# Designing a nanobody against a Virgibacillus FIMAH domain

The target was a FIMAH domain-containing protein from Virgibacillus.

Target sequence: MRRNYLLYTITTDDLTEKIAELKNQGEISGDETVRMLTMHLQAVKQFEKQQAAEKVVKHMDGFLQLLKRQYEVGDISEKGYRQMEIEAKSMQQQW

Starting nanobody, numbered sequentially rather than by an antibody scheme: QVQLVESGGGLVQPGRSLRLSCAASGYTISDDIIAWYRQAPGKQRELVASIFWFGGAVYADSVKGRFTISRDNGKNTVYLQMNSLKPEDTAVYYCNVIVRDYWGQGTQVTVSS

The predicted pose of the binder on its target:
Amino acid sequence: MRRNYLLYTITTDDLTEKIAELKNQGEISGDETVRMLTMHLQAVKQFEKQQAAEKVVKHMDGFLQLLKRQYEVGDISEKGYRQMEIEAKSMQQQW
Amino acid sequence: QVQLVESGGGLVQPGRSLRLSCAASGYTISDDIIAWYRQAPGKQRELVASIFWFGGAVYADSVKGRFTISRDNGKNTVYLQMNSLKPEDTAVYYCNVIVRDYWGQGTQVTVSS
Repeated sequence: MRRNYLLYTITTDDLTEKIAELKNQGEISGDETVRMLTMHLQAVKQFEKQQAAEKVVKHMDGFLQLLKRQYEVGDISEKGYRQMEIEAKSMQQQW
Repeated sequence: QVQLVESGGGLVQPGRSLRLSCAASGYTISDDIIAWYRQAPGKQRELVASIFWFGGAVYADSVKGRFTISRDNGKNTVYLQMNSLKPEDTAVYYCNVIVRDYWGQGTQVTVSS
């Protein structure tokens, strides 16, 4: 259920774009982390296109844990982690 | 009780190969993201390779083309084939189940003349 009718829907493509922005800003330092996160989002995108809500929610949990691991090893800054976490949780909550 | 046991490390000369194994017990890893990380003395732990439930793999740039991650679901084991080893590959190698935050105890790889 969506609370906001401003016609803004967060998609996996929006999250992928945010990852690229954070990398350009230096908030994500490793190219491999960008590849991990974007490859995962591409897999979730297939469930998003299918309207498979249960699988979207499940694999967005996986995305959040992947994000946390790369933050813990120091490849994502605290700022980058918080911004991605907020957007990822907001996307997940739409489902 | 869940256990991840890494093996296959050792001392080898540059240019040689090693195959690391990460065997899981108490937990079936076939539907998870499994990753190899490594840590050299005085450095942060870094991603080496990961394998996803759908079969895709990601590699650090420093190992791409030399290392291959694979999964044998029948043996509940993930492998890291390490070819063309270099001194900078010297580290303790750990496997990790991303979603569950399970870690092994690590296996030492030393590449030295």

All structures and binding outcomes here come from computation, not measurement.

## CDR2 and the helix carrying target Met36 and Met39

In trial 1, Gly56→Tyr in the nanobody's CDR2 greatly reduced predicted binding. The glycine had only grazed target Met39, whereas the tyrosine packed against it. Other contacts shifted too: binder Val58 lost Met39, and binder Trp53 traded target His40 for Phe47. The ring may have displaced useful packing, or the loop may have needed glycine's backbone freedom. The starting design remained the running best.

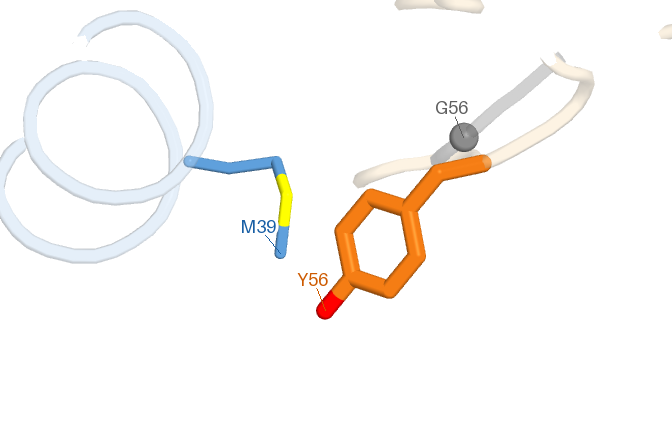
Gly56→Tyr beside target Met39, with the old side chain in gray, the new one in orange and target residues in blue. Here and below, any dashes link polar atoms that lie close in one sampled model; a bond that most other predictions lack is treated as absent in the text.

Trial 2, Phe54→Trp, was predicted to impair binding. Both rings lay against target Met39 and Ala43, so the larger indole found no new packing partner. Binder Asp31 gained salt bridges to target Lys55 and Lys58, but binder Phe52 lost target Met36, and framework Tyr37 lost its hold on target Gln70 and Val73. Accommodating the extra bulk probably shifted the nanobody, and the mutation was dropped.

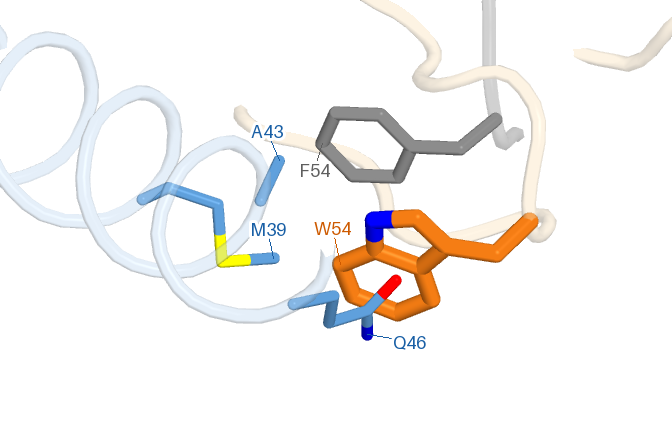
Phe54→Trp with target Met39, Ala43 and Gln46.

With Ser50→Arg in trial 3, the modelled interaction became far weaker. The serine had sat at the edge of contact with target Met36, and the arginine variant could not be placed reliably on the target. A long, charged side chain was plausibly a poor fit beside that nonpolar methionine, so serine stayed.

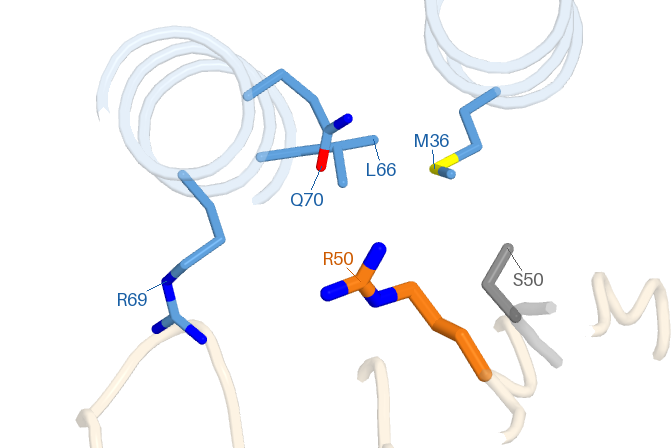
Ser50→Arg with target Met36, Leu66, Arg69 and Gln70.

Trial 4 made the conservative change Val58→Ile, which the calculation strongly disfavored. The valine had nestled among target Glu32, Arg35, Met36 and Met39, along one face of a helix. No dependable binding arrangement emerged for isoleucine. Since it adds only one carbon, the result suggested a site that valine already filled, and valine was kept.

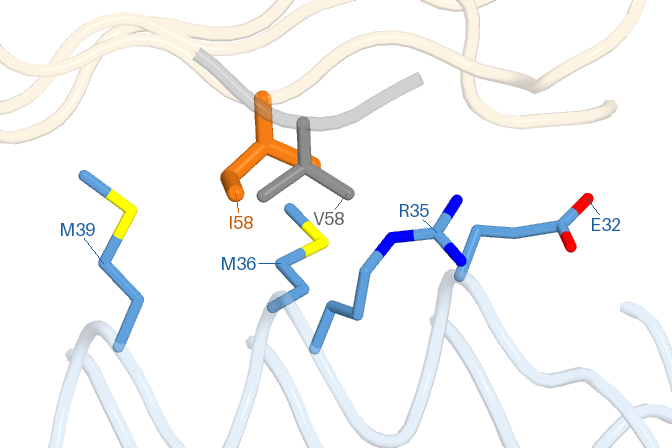
Val58→Ile among target Glu32, Arg35, Met36 and Met39.

In trial 5, Phe52→Tyr improved predicted binding. The phenylalanine had packed against target Met36, Met39 and His40. The tyrosine kept the latter two, exchanged Met36 for Ala43, and hydrogen-bonded to both the side chain and the backbone of His40. Binder Asp31 and Asp32 also formed salt bridges to target Lys55 and Lys58, respectively, while binder Tyr37 moved its hydrogen bond from target Gln70 to Arg69. The new hydroxyl may have helped in this setting, although the wider rearrangement could also have contributed. This variant became the running best.

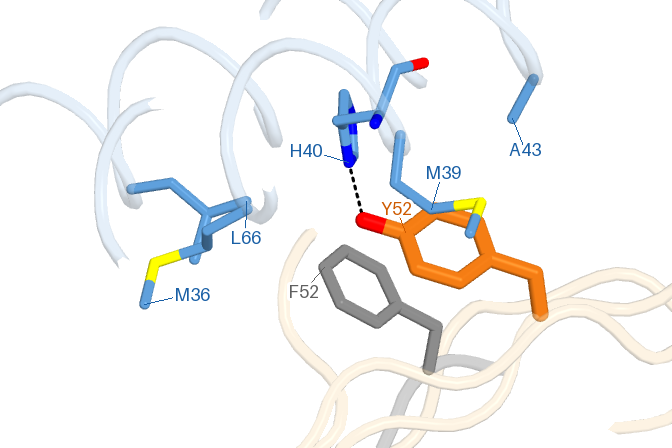
Phe52→Tyr with target Met36, Met39, His40, Ala43 and Leu66.

The modelled interaction weakened in trial 6, with Trp53→Phe. In the running best, the tryptophan rested on target Phe47. The phenylalanine reached target Ala43 and Gln46 as well, but neighboring binder Tyr52 lost its hydrogen bonds to target His40. The larger ring may have held the loop in a better position, and it was retained.

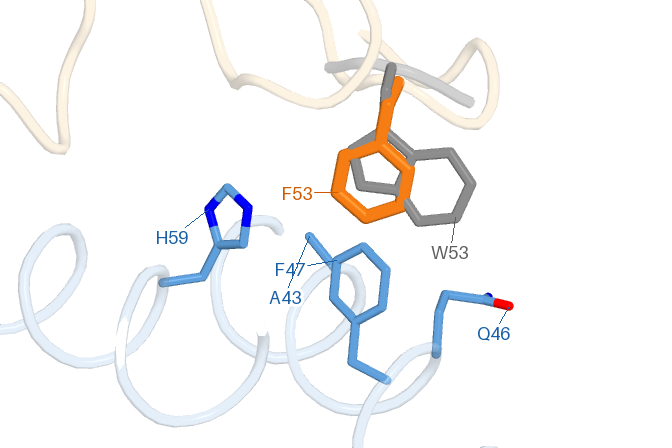
Trp53→Phe with target Ala43, Gln46, Phe47 and His59.

## CDR3, CDR2 and the two target helices

Trial 7 combined Tyr52→Phe/Trp53→Thr/Ile98→Gly, and predicted binding fell sharply. The mutations removed the hydroxyl near target His40, the ring on target Phe47, and the CDR3 side chain lying on Gly62 and Leu66 of a second target helix. The resulting complex was too uncertain to interpret. Losing so much nonpolar surface was a likely cause, but no single mutation could be blamed, and none was kept.

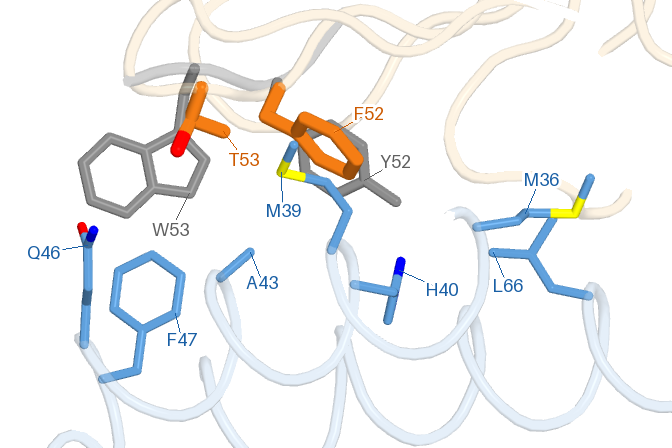
Tyr52→Phe and Trp53→Thr, laid onto the earlier design's pose, with target Met36, Met39, His40, Ala43 and Phe47.

Ile98→Phe, in trial 8, was disfavored by the calculation. The ring kept isoleucine's contacts with target Gly62 and Leu66 and extended to His40 and Arg69. However, binder Val99 lost Gly62, and binder Tyr52 lost its hydrogen bond to the His40 backbone. The bulkier residue seemed to gain contacts at its neighbors' expense, so isoleucine stayed.

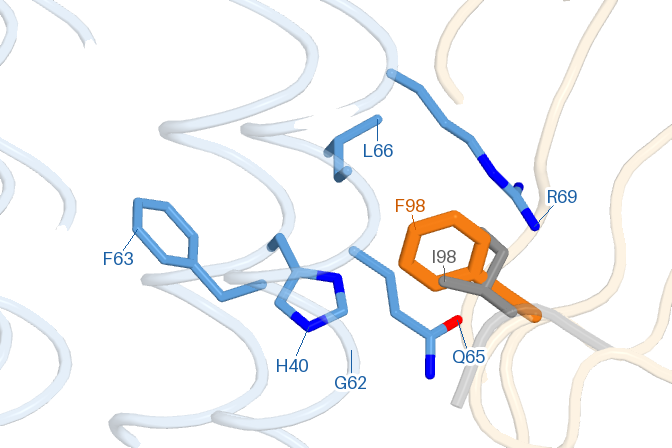
Ile98→Phe with target His40, Gly62, Leu66 and Arg69.

Trial 9, Gly56→Pro/Asn96→Asp/Ile98→Ala, was predicted to impair binding severely. Beforehand, binder Asn96 had hydrogen-bonded to target Arg69, Ile98 had covered target Gly62 and Leu66, and Gly56 had lain just beside target Met39. Aspartate could in principle pair with the arginine, but no credible complex was obtained to show it. Proline's rigidity or alanine's smaller surface might have been responsible. The effects could not be separated, and the variant was discarded.

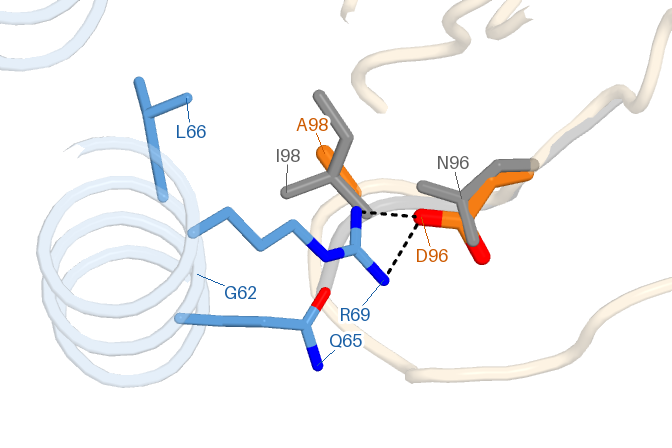
Ile98→Ala and Asn96→Asp with target Gly62, Gln65, Leu66 and Arg69.

With Val99→Tyr in trial 10, the modelled interaction grew stronger. The valine had contacted target Lys58 and Gly62. The tyrosine kept Gly62, packed against target His40 and His59, and hydrogen-bonded to His59. A ring with a polar tip probably suited this spot because histidines offer both flat surfaces and hydrogen-bonding groups, while glycine leaves room on the helix. Binder Asp31 also took over the salt bridge to target Lys58 from Asp32, and binder Tyr37 regained its bond to target Gln70. The new running best carried both Tyr52 and Tyr99.

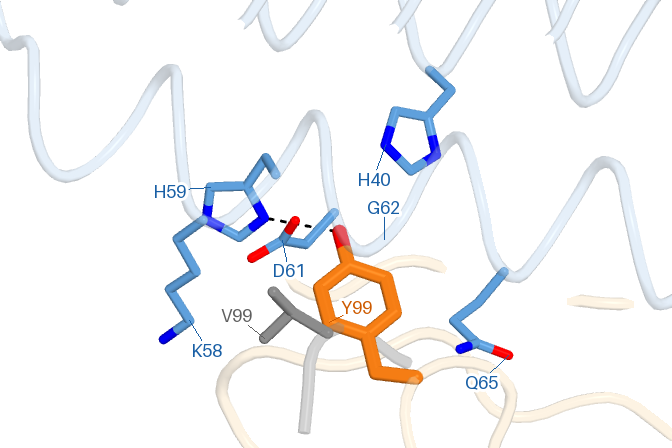
Val99→Tyr with target His40, Lys58, His59 and Gly62.

## CDR2 and neighboring positions

Predicted binding was reduced by Ser50→Asn in trial 11. Serine now packed against target Met36, and asparagine did the same, while binder Asp31 lost its packing on target Lys58. These small differences did not clearly explain the result. Together with the arginine trial, it hinted that position 50 had little room for larger polar groups, and serine was retained.

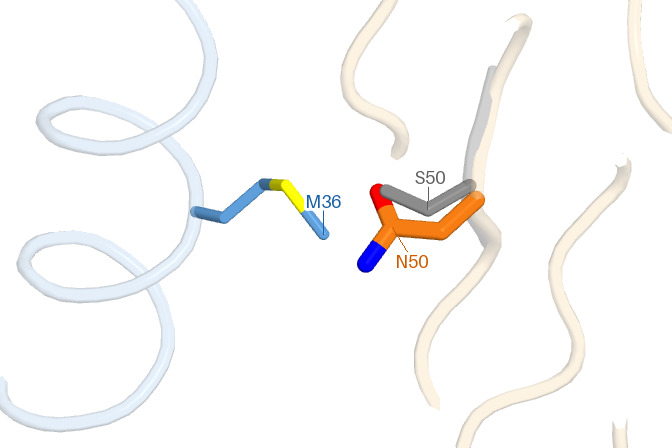
Ser50→Asn beside target Met36.

The calculation strongly disfavored trial 12, Phe54→Ile/Gly56→Tyr/Asn96→Trp. It replaced the ring on target Met39 and Ala43 and put bulky residues at positions that had only brushed target Met39 and Arg69. The variant had no trustworthy placement on the target and was dropped. Gly56→Tyr had already been costly alone, making it a suspect, but the other mutations might have added to the loss.

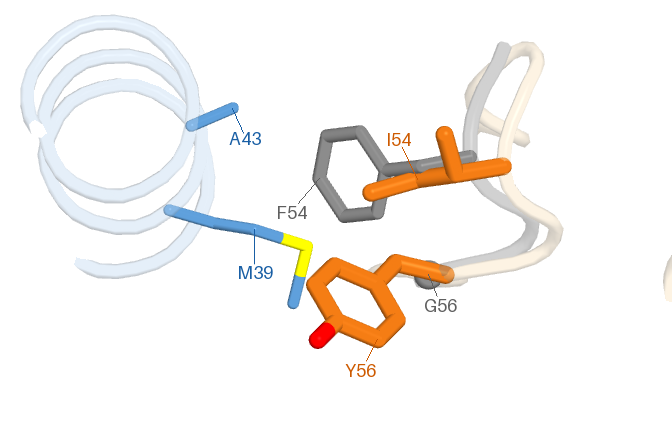
Phe54→Ile and Gly56→Tyr with target Met39 and Ala43.

Trial 13, Tyr59→Phe, left predicted binding essentially unchanged. Both residues hydrogen-bonded to target Arg35 through their own backbone, so the tyrosine hydroxyl appeared dispensable. With nothing gained, the running best kept tyrosine.

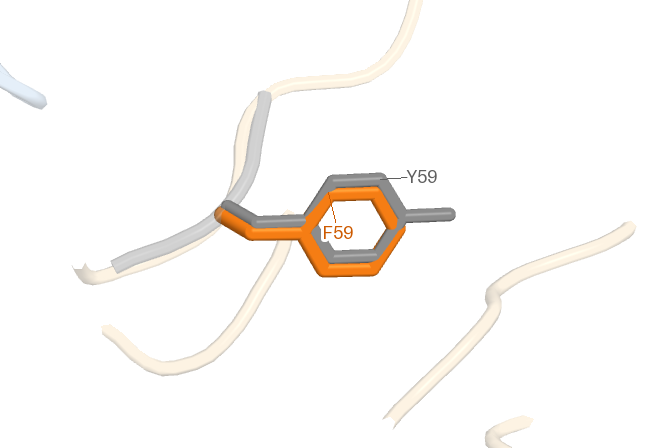
Tyr59→Phe, with no target residue close enough to be drawn.

Trial 14 joined Ile34→Val/Tyr52→Phe/Ala57→Thr and was predicted to improve binding. Binder position 34 made no lasting target contact with either residue, and position 57 only skimmed target Met39 before and after. By this stage, Tyr52 was packing on target Met39 and His40, with its hydrogen bond directed to the backbone of target Met36. Phenylalanine gave up that bond but packed against Met36, Met39, His40 and Leu66, bridging the helices. Binder Trp53 also gained contact with target Phe47, while Ser50 lost Met36.

This reversed the mutation favored in trial 5. One possible reason was that Tyr99, now also against target His40, had changed which ring fitted best at position 52. However, Val34 and Thr57 could have adjusted the loops indirectly, so the gain could be credited only to the combination. All three mutations entered the running best.

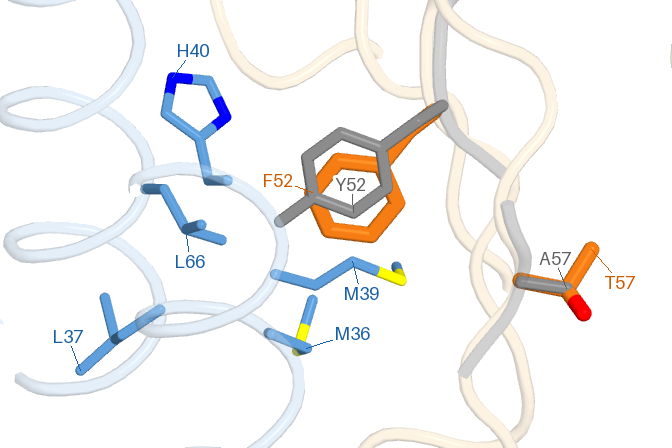
Tyr52→Phe and Ala57→Thr with target Met36, Met39, His40 and Leu66.

## Contacts near target Arg69 and Arg35

Trial 15 tested Ile98→Phe in this new background, and the modelled interaction weakened. Isoleucine had packed on target Gln65 and Leu66, and phenylalanine added Arg69. Binder Asp31 gained polar contacts with target Lys55, Lys58 and His59, but binder Tyr37 lost target Arg69, Gln70 and Val73. As in trial 8, the ring appeared to unsettle contacts made by other residues, and isoleucine was kept.

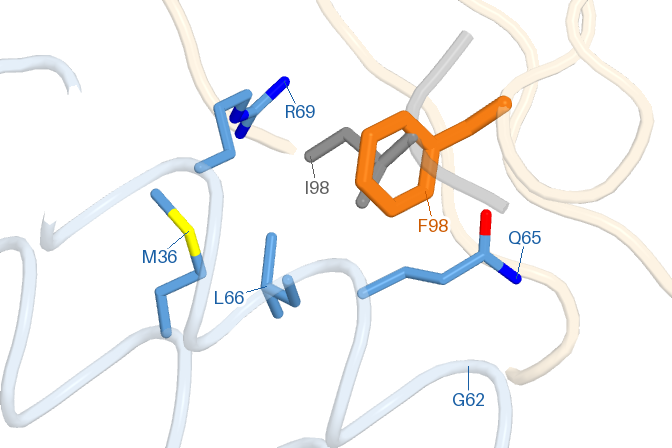
Ile98→Phe with target Gly62, Gln65, Leu66 and Arg69.

In trial 16, Tyr59→Asp made no appreciable difference to predicted binding. The backbone hydrogen bond to target Arg35 persisted, and the aspartate formed no salt bridge with it. Binder Lys64 no longer lay close to that like-charged arginine, without evident benefit. Tolerance of both phenylalanine and aspartate suggested that position 59 contributed mainly through its backbone. The running best was unchanged.

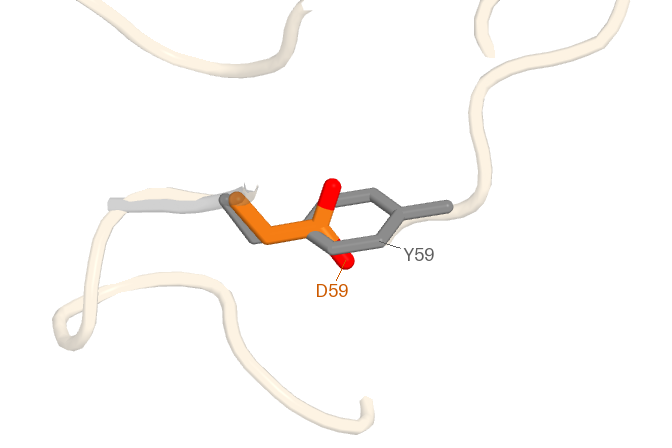
Tyr59→Asp, with no target residue near enough to be drawn.

## What the target wants from a binder

The overall best design came from trial 14. It differed from the start by Ile34→Val/Ala57→Thr/Val99→Tyr, with position 52 back at phenylalanine. Its predicted binding was greatly improved over the start, and its interface was modelled with confidence.

Final nanobody: QVQLVESGGGLVQPGRSLRLSCAASGYTISDDIVAWYRQAPGKQRELVASIFWFGGTVYADSVKGRFTISRDNGKNTVYLQMNSLKPEDTAVYYCNVIYRDYWGQGTQVTVSS

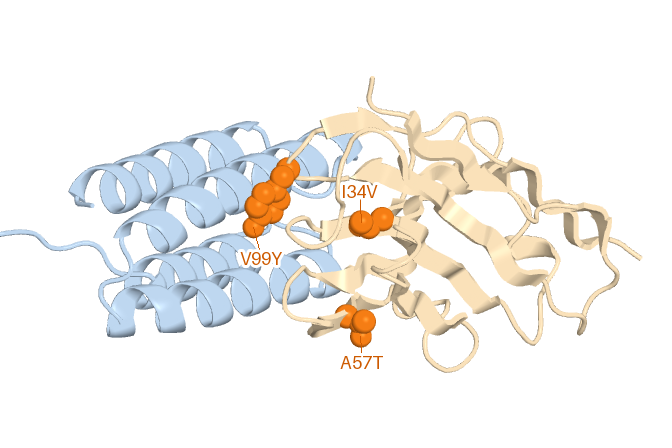
The final complex, with the target in pale blue, the binder in pale orange and side chains that differ from the start as orange spheres.

The predictions favored closely fitted nonpolar side chains along the target helix running through Met36, Met39, Ala43 and Phe47. Binder Phe52, Trp53 and Phe54 supplied the rings, with Val58 and framework Leu47 packing toward target Glu32. Position 52 accepted phenylalanine or tyrosine, with the preference apparently depending on its surroundings. In CDR3, the calculation favored isoleucine at 98 against target Gln65 and Leu66, and tyrosine at 99 against target His40 and His59.

Polar contacts bordered this core in the final model, though most were not tested individually. Binder Asp31, Asp61 and Asp101 paired with target Lys58, Arg35 and Arg69, respectively, while binder Tyr37 hydrogen-bonded to target Gln70 and Asn96 to Arg69. The side chain at binder position 59 mattered little among those tried.

The predictions argued against enlarging binder Ser50, Phe54, Gly56, Val58 or Ile98, and against shrinking Trp53. Combinations that cut back Ile98 were also strongly disfavored. A side chain that touched more of the target was often no better in the calculation, especially when other residues lost their contacts as a result.